Engineer: The target is the toxin CcdB from Myxococcota: MAQFDVYKNVRGGKFSLLLDVQTDLLARLATRVVVPMATVKQYGATPISRLNPIFKIQGARYVLVFQELAAIEANGLGEQVGTLAAHRAELVAALDLLLTGI

The starting minibinder is: SEEEAADRRRLRIVRAAKRFLERSDSGPENSIQAYIALIVLGTAFPEDDPAFRQLAAALRQLPNFDPDDPDDRRRLRKILDGVERVLEARLS

Structure prediction before any mutation:
């Protein structure tokens, strides 16, 4: 389980995938911090520049909805379906925007 | 310079994290802001940065950090005060 790995959302719904953004900076927490992901079709809204980047996972385009970031119990993470670690700079930029507004 | 620009970004992140933690003191539903702050702080510094080492060392003294606990959020804010001072000194 590494930062920016992508998992199926066990609870389902329009956010079918979850991006794991948890850090090991502090002592391990009981929860994982995740960014929900929806297909472009299911999201329906206009993605917000830099805050809602879009990446292709297993042939479908997914919107990362950073404003819906949440802490969940690890049992909410299903099968790993990929990683977005290659896009770290863009993911970190979205986290920075969420925190600082810049 | 690129180093100066990176330090100014780090300083903005530290200051934003302090503001988030201050707001988190007002209620338990704001605990996610403490998580966001910790994640962004964890990505802001290279491993060998003295400011990061100061942050990491101080946080090891909070082994059971609870983002719902206002006292833990206040302790983290005090740690960030120290990191802020280091960054300000590097930029002056």
């Amino acid at each position: 389980m590494a930062q920016f790995d992508v998992y199926k959302n066990v609870r389902g719904g329009k956010f079918s995938l979850l991006l794991d953004v948890q850090t090991d900076l502090l002592a391990r927490l009981a929860t994982r911090v995740v960014v929900p992901m929806a297909t472009v079709k299911q999201y329906g809204a206009t993605p917000i520049s830099r805050l809602n980047p879009i990446f292709k996972i297993q042939g479908a385009r997914y919107v990362l909805v950073f404003q819906e970031l949440a802490a969940i119990e690890a049992n909410g993470l299903g099968e790993q379906v990929g990683t977005l670690a290659a896009h770290r700079a863009e993911l970190v930029a979205a986290l920075d925007l969420l925190l600082t507004g810049i | 310079s690129e180093e100066e620009a990176a330090d100014r970004r780090r300083l903005r992140i530290v200051r934003a994290a302090k503001r988030f933690l201050e707001r988190s003191d007002s209620g338990p539903e704001n605990s996610i802001q403490a998580y966001i702050a910790l994640i962004v702080l964890g990505t802001a510094f290279p491993e060998d940065d003295p400011a990061f080492r100061q942050l990491a060392a101080a946080l090891r003294q909070l082994p059971n950090f609870d983002p719902d606990d206002p006292d833990d959020r206040r302790r983290l804010r005090k740690i960030l005060d120290g990191v802020e001072r280091v960054l300000e000194a590097r930029l002056s």

Analyst: All the structures and binding outcomes here are computed predictions, not assay results.

Engineer: Can the binder substitutions Ile13Leu, Phe20Arg and Phe52Leu together be regarded as beneficial?

Analyst: No, they are predicted to be detrimental, so the starting design remains the incumbent, our best so far. On the binder's first helix, Leu13 reaches the target's Leu99 and Thr100, but the pose shifts, and neither Arg20 nor Ala16 holds its former contact with Leu99. Binder Leu52 still meets the target's Leu25. No single substitution can be blamed.

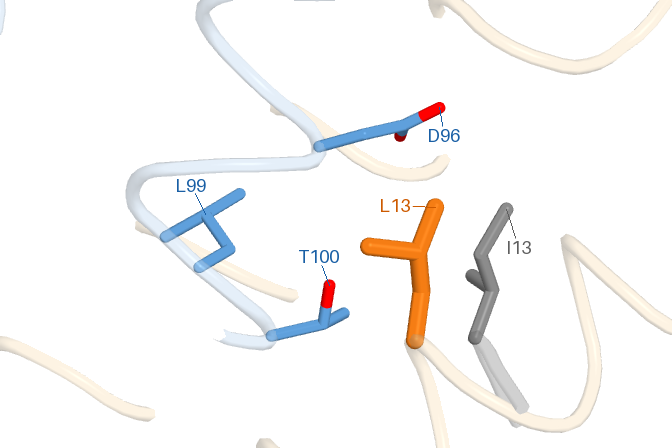
Ile13Leu beside target Asp96, Leu99 and Thr100, with the old side chain gray, the new one orange and target residues blue. Each close-up shows one of several predicted models, with close polar atoms joined by dashes; the text follows the consensus of the predictions, so the two can differ.

Engineer: Characterise the effect of Ile32Gln, Ile39Val and Thr43Ser, on the binder's second helix.

Analyst: Favourable: predicted binding improves, and this mutant becomes the incumbent. Gln32 trades nonpolar contacts for hydrogen bonds to the backbone of the target's Gln67 and Leu69. Val39 keeps the target's Val21 and Val33 and adds Leu95, while Ser43 exchanges contact with its Val92 for a hydrogen bond to its Gln3. Polar partners around a snug hydrophobic centre plausibly help, though the credit is shared.

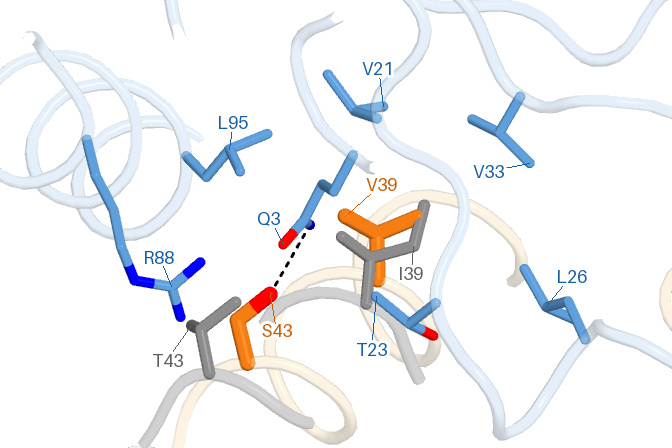
Ile39Val and Thr43Ser with target Gln3, Val21, Val33 and Leu95.

Engineer: After Asn30Ile, Tyr35Trp and Ala89Glu, does the binder attach better?

Analyst: No, it is expected to attach less well. The larger Trp35, on the second helix, adds the target's Leu26 and Leu29 to Val33 and Ala71, but binder Pro67 loses Leu29. Binder positions 30 and 89 make no lasting contact either way. The contacts leave the decline unexplained.

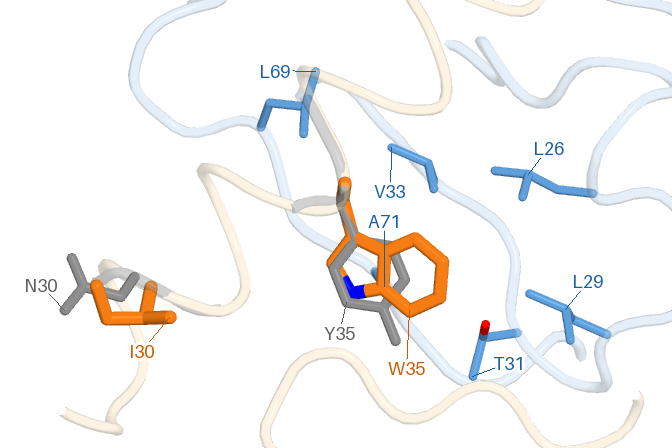
Tyr35Trp and Asn30Ile with target Leu26, Leu29, Val33 and Ala71.

Engineer: Rate Phe20Leu, Leu59Phe and Phe65Met as a modification.

Analyst: Very harmful, by the prediction. Binder Leu20 only grazes the target's Leu99, which the aromatic ring rested against. Phe59 keeps the target's Leu25, and loop position 65 stays marginal. Binder Gln32 also loses its bond to the target's Gln67. Poorer coverage of Leu99 may contribute.

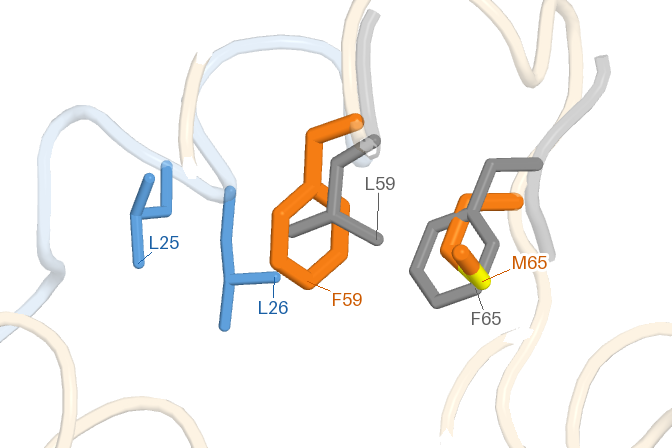
Leu59Phe and Phe65Met with target Leu25 and Leu26, the old binder laid onto the new pose.

Engineer: Can Pro63Glu, in a binder loop, be considered beneficial?

Analyst: No, it is predicted to be severely detrimental, and the binder cannot be placed reliably. Pro63 has no persistent target contact, but proline restricts the backbone, so it may hold the loop in a useful shape.

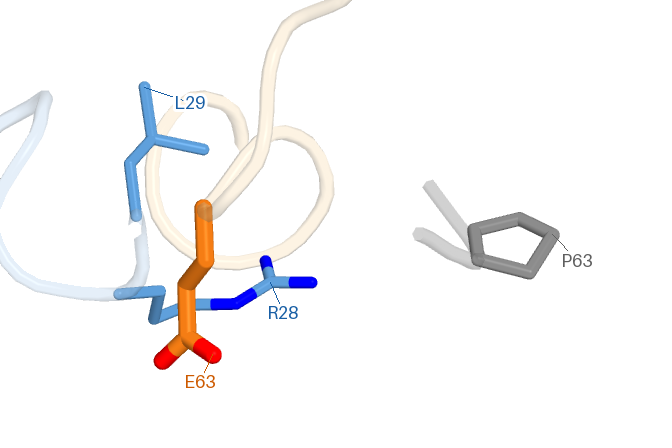
Pro63Glu near target Arg28 and Leu29, the mutant laid onto the earlier pose.

Engineer: What is the effect of Tyr35Val, Gly42Val and Ser43Asn?

Analyst: Strongly unfavourable: modelled binding suffers. On the second helix, Val42 gains the target's Leu25 and Asn43 bonds to its Gln3 and Arg88. But Val35 hardly reaches the target's Val33, where the tyrosine sat. The pose shifts, and binder Ala16 and Phe20 leave the target's Leu99. Removing the ring while adding bulk nearby may unseat the helix.

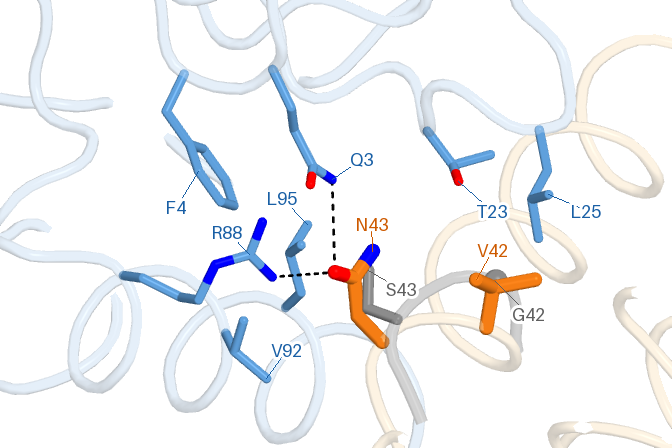
Ser43Asn and Gly42Val with target Gln3, Leu25, Arg88 and Val92.

Engineer: Does the binder attach better after Leu59Tyr?

Analyst: No, about as before in the prediction, so the incumbent stays. This third-helix residue still meets the target's Leu25 and adds a backbone hydrogen bond to its Arg28. The site seems to tolerate a ring without rewarding it.

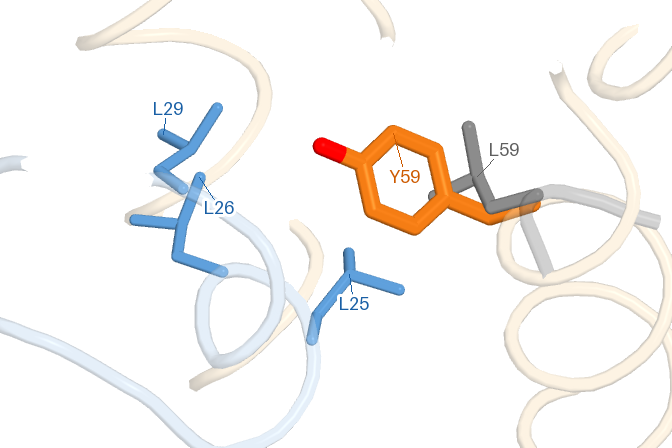
Leu59Tyr with target Leu25, Leu26 and Leu29.

Engineer: How would you rate Ala44Ser?

Analyst: Neutral, most likely, and it is not kept. Neither residue at this second-helix position holds a target contact. The modelled pose shifts, with binder Ile36 gaining the target's Val33 and Ala70 while Ala16 and Phe20 lose its Leu99. Gains and losses may cancel.

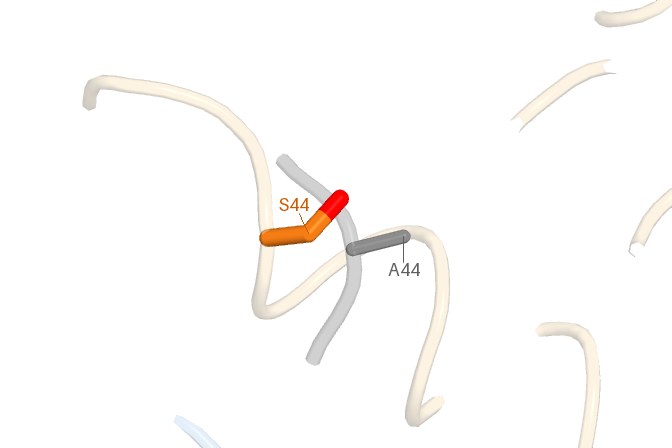
Ala44Ser, the old binder laid onto the new pose, with no target residue close enough to draw.

Engineer: Can Ile13Leu alone be regarded as beneficial?

Analyst: Yes, it is predicted to be beneficial, and it joins the incumbent. Binder Ile13 merely brushes the target's Asp96 and Leu99, whereas Leu13 settles against both. Leucine branches farther from the backbone, which probably fits that target helix better. Binder Ser43 also gains a backbone hydrogen bond to the target's Arg88.

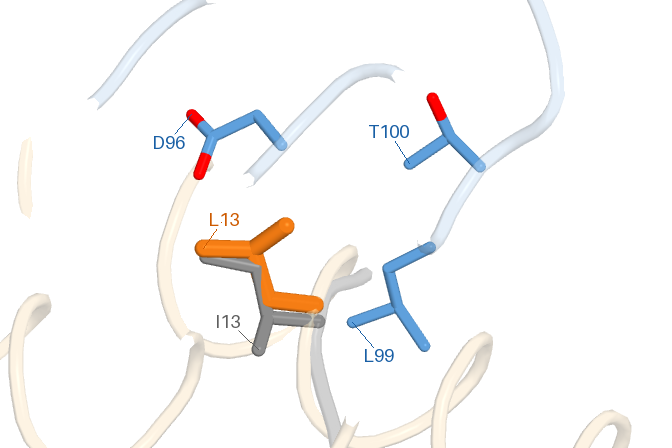
Ile13Leu with target Asp96, Leu99 and Thr100.

Engineer: Characterise the effect of Phe20Arg alone.

Analyst: Favourable: computed binding improves, and it is carried forward. Like the ring, binder Arg20 lies against the target's Leu99, but it also hydrogen bonds to the backbone of Leu98 and Leu99. These sit at a helix end, where free carbonyls would suit arginine. Both this and Ile13Leu were in the first mutant, whose decline may reflect Phe52Leu or the different background.

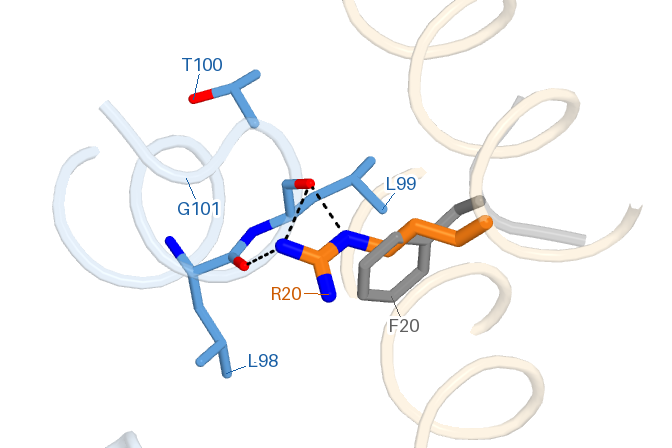
Phe20Arg with target Leu98, Leu99, Thr100 and Gly101.

Engineer: On this incumbent, does Pro63Glu make the binder attach better?

Analyst: No, it is expected to attach far less well. Unlike the proline, Glu63 engages the target, through a salt bridge to Arg28 and a backbone bond to Ala30. But the pose shifts, and binder Leu13 loses the target's Asp96 while Ala16 loses its Leu99 and Thr100. The loop's gain apparently costs the first helix its seating.

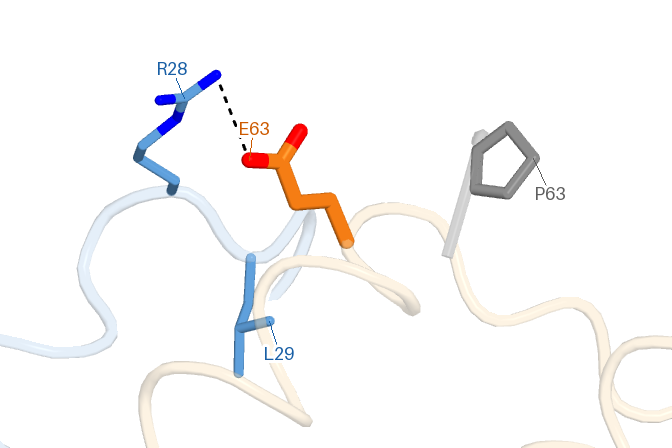
Pro63Glu with target Arg28 and Leu29, the old binder laid onto the new pose.

Engineer: Rate Phe45Met, Pro63Glu and Asp72Ser together.

Analyst: Very harmful, as modelled. Binder Glu63 again meets the target's Arg28 and Ala30, in a different pose, while positions 45 and 72 have no stable contact before or after. The other substitutions do not rescue the loss of proline.

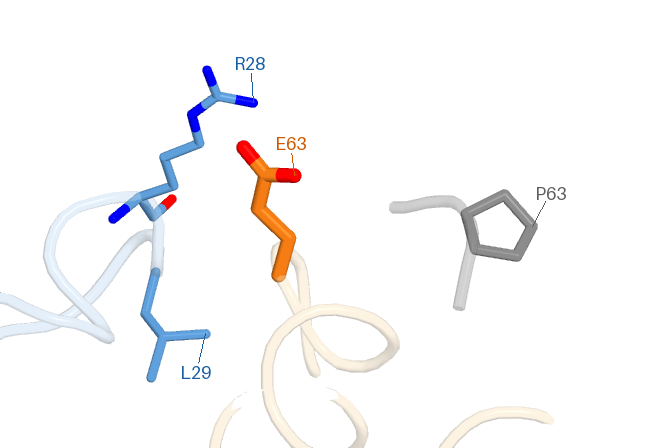
Pro63Glu near target Arg28 and Leu29, the old binder laid onto the new pose.

Engineer: Is Gln33Leu beneficial for engaging the target?

Analyst: No, it is predicted to be highly detrimental. Neither residue at this second-helix position touches the target consistently, yet binder Ala16 loses the target's Leu99 and Arg20 loses its bond to Leu98. The effect seems indirect, and the contacts do not reveal its cause.

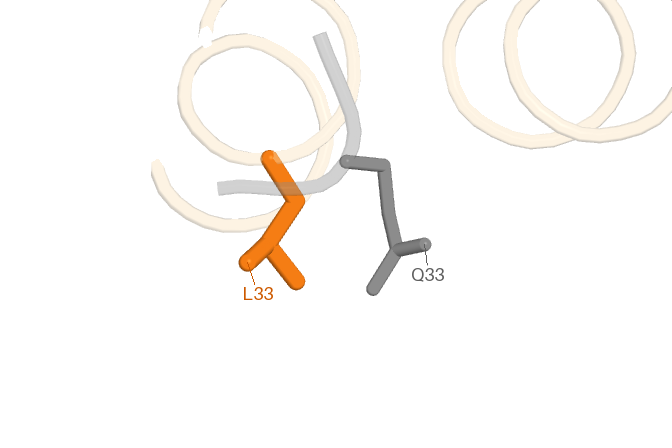
Gln33Leu, with no target residue close enough to draw.

Engineer: Characterise the effect of Tyr35Phe, Phe45Met and Pro63Glu.

Analyst: Strongly unfavourable: predicted binding suffers. Binder Phe35 meets the target's Leu29 instead of Leu26, Val33 and Ala71, and Met45 makes no firm contact. Glu63 reaches the target's Arg28, Leu29 and Ala30 as the pose shifts and the first helix again loses contacts. That resembles Pro63Glu alone.

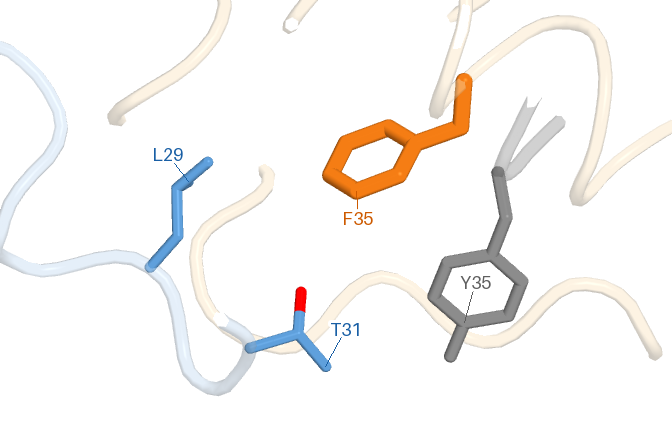
Tyr35Phe with target Leu29 and Thr31, the old binder laid onto the new pose.

Engineer: Does the binder attach better with only Tyr35Phe?

Analyst: No, it is expected to attach less well. The ring keeps the target's Leu26, Val33 and Ala71, though binder Leu38 loses its Leu25. The hydroxyl seems to matter. It may explain the starting design's hydrogen bond to the target's Thr31, but that bond is not evident in the incumbent, so the reason is uncertain.

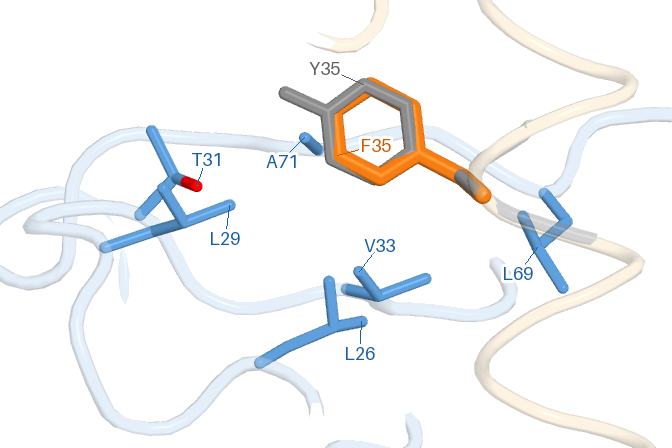
Tyr35Phe with target Leu26, Thr31, Val33 and Ala71.

Engineer: Rate Arg9Lys as a modification.

Analyst: Neutral, most likely, so Arg9 stays. Both first-helix side chains form a modelled salt bridge with the target's Asp96, suggesting that either positive charge serves.

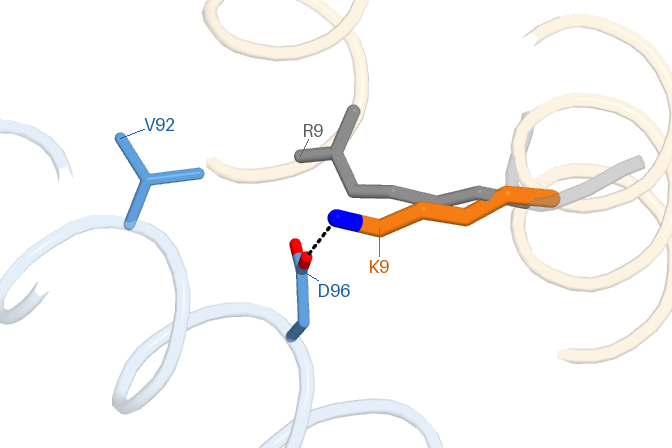
Arg9Lys with target Val92 and Asp96.

Engineer: Which design is best overall?

Analyst: The one carrying Ile13Leu, Phe20Arg, Ile32Gln, Ile39Val and Thr43Ser. It has a confidently modelled interface and is predicted to bind far better than the start: SEEEAADRRRLRLVRAAKRRLERSDSGPENSQQAYIALVVLGSAFPEDDPAFRQLAAALRQLPNFDPDDPDDRRRLRKILDGVERVLEARLS

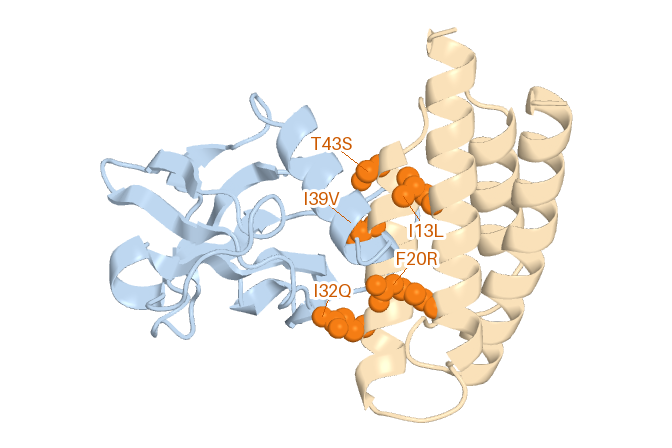
The final complex, with the target pale blue, the binder pale orange and side chains that differ from the start as orange spheres.

Engineer: What does this target want from a binder?

Analyst: The predictions favor a hydrophobic centre with polar anchors around it. Binder Ile36, Val39 and Val40 cover the target's Val21, Val33, Leu69, Leu95, Leu98 and Leu99, while Leu38, Phe52, Leu55 and Leu59 gather at its Leu25. Binder position 35 does best as tyrosine. The first helix wants a positive charge at 9 for the target's Asp96, leucine at 13, and arginine at 20 for the backbone at the target's helix end. Gln32 and Ser43 add hydrogen bonds, though their benefit appears only jointly with Val39.

The predictions argue against replacing binder Pro63 with glutamate, Gln33 with leucine or Tyr35 with phenylalanine. Extra contacts are a poor guide by themselves, especially when they come with a loosened hold around the target's Leu99.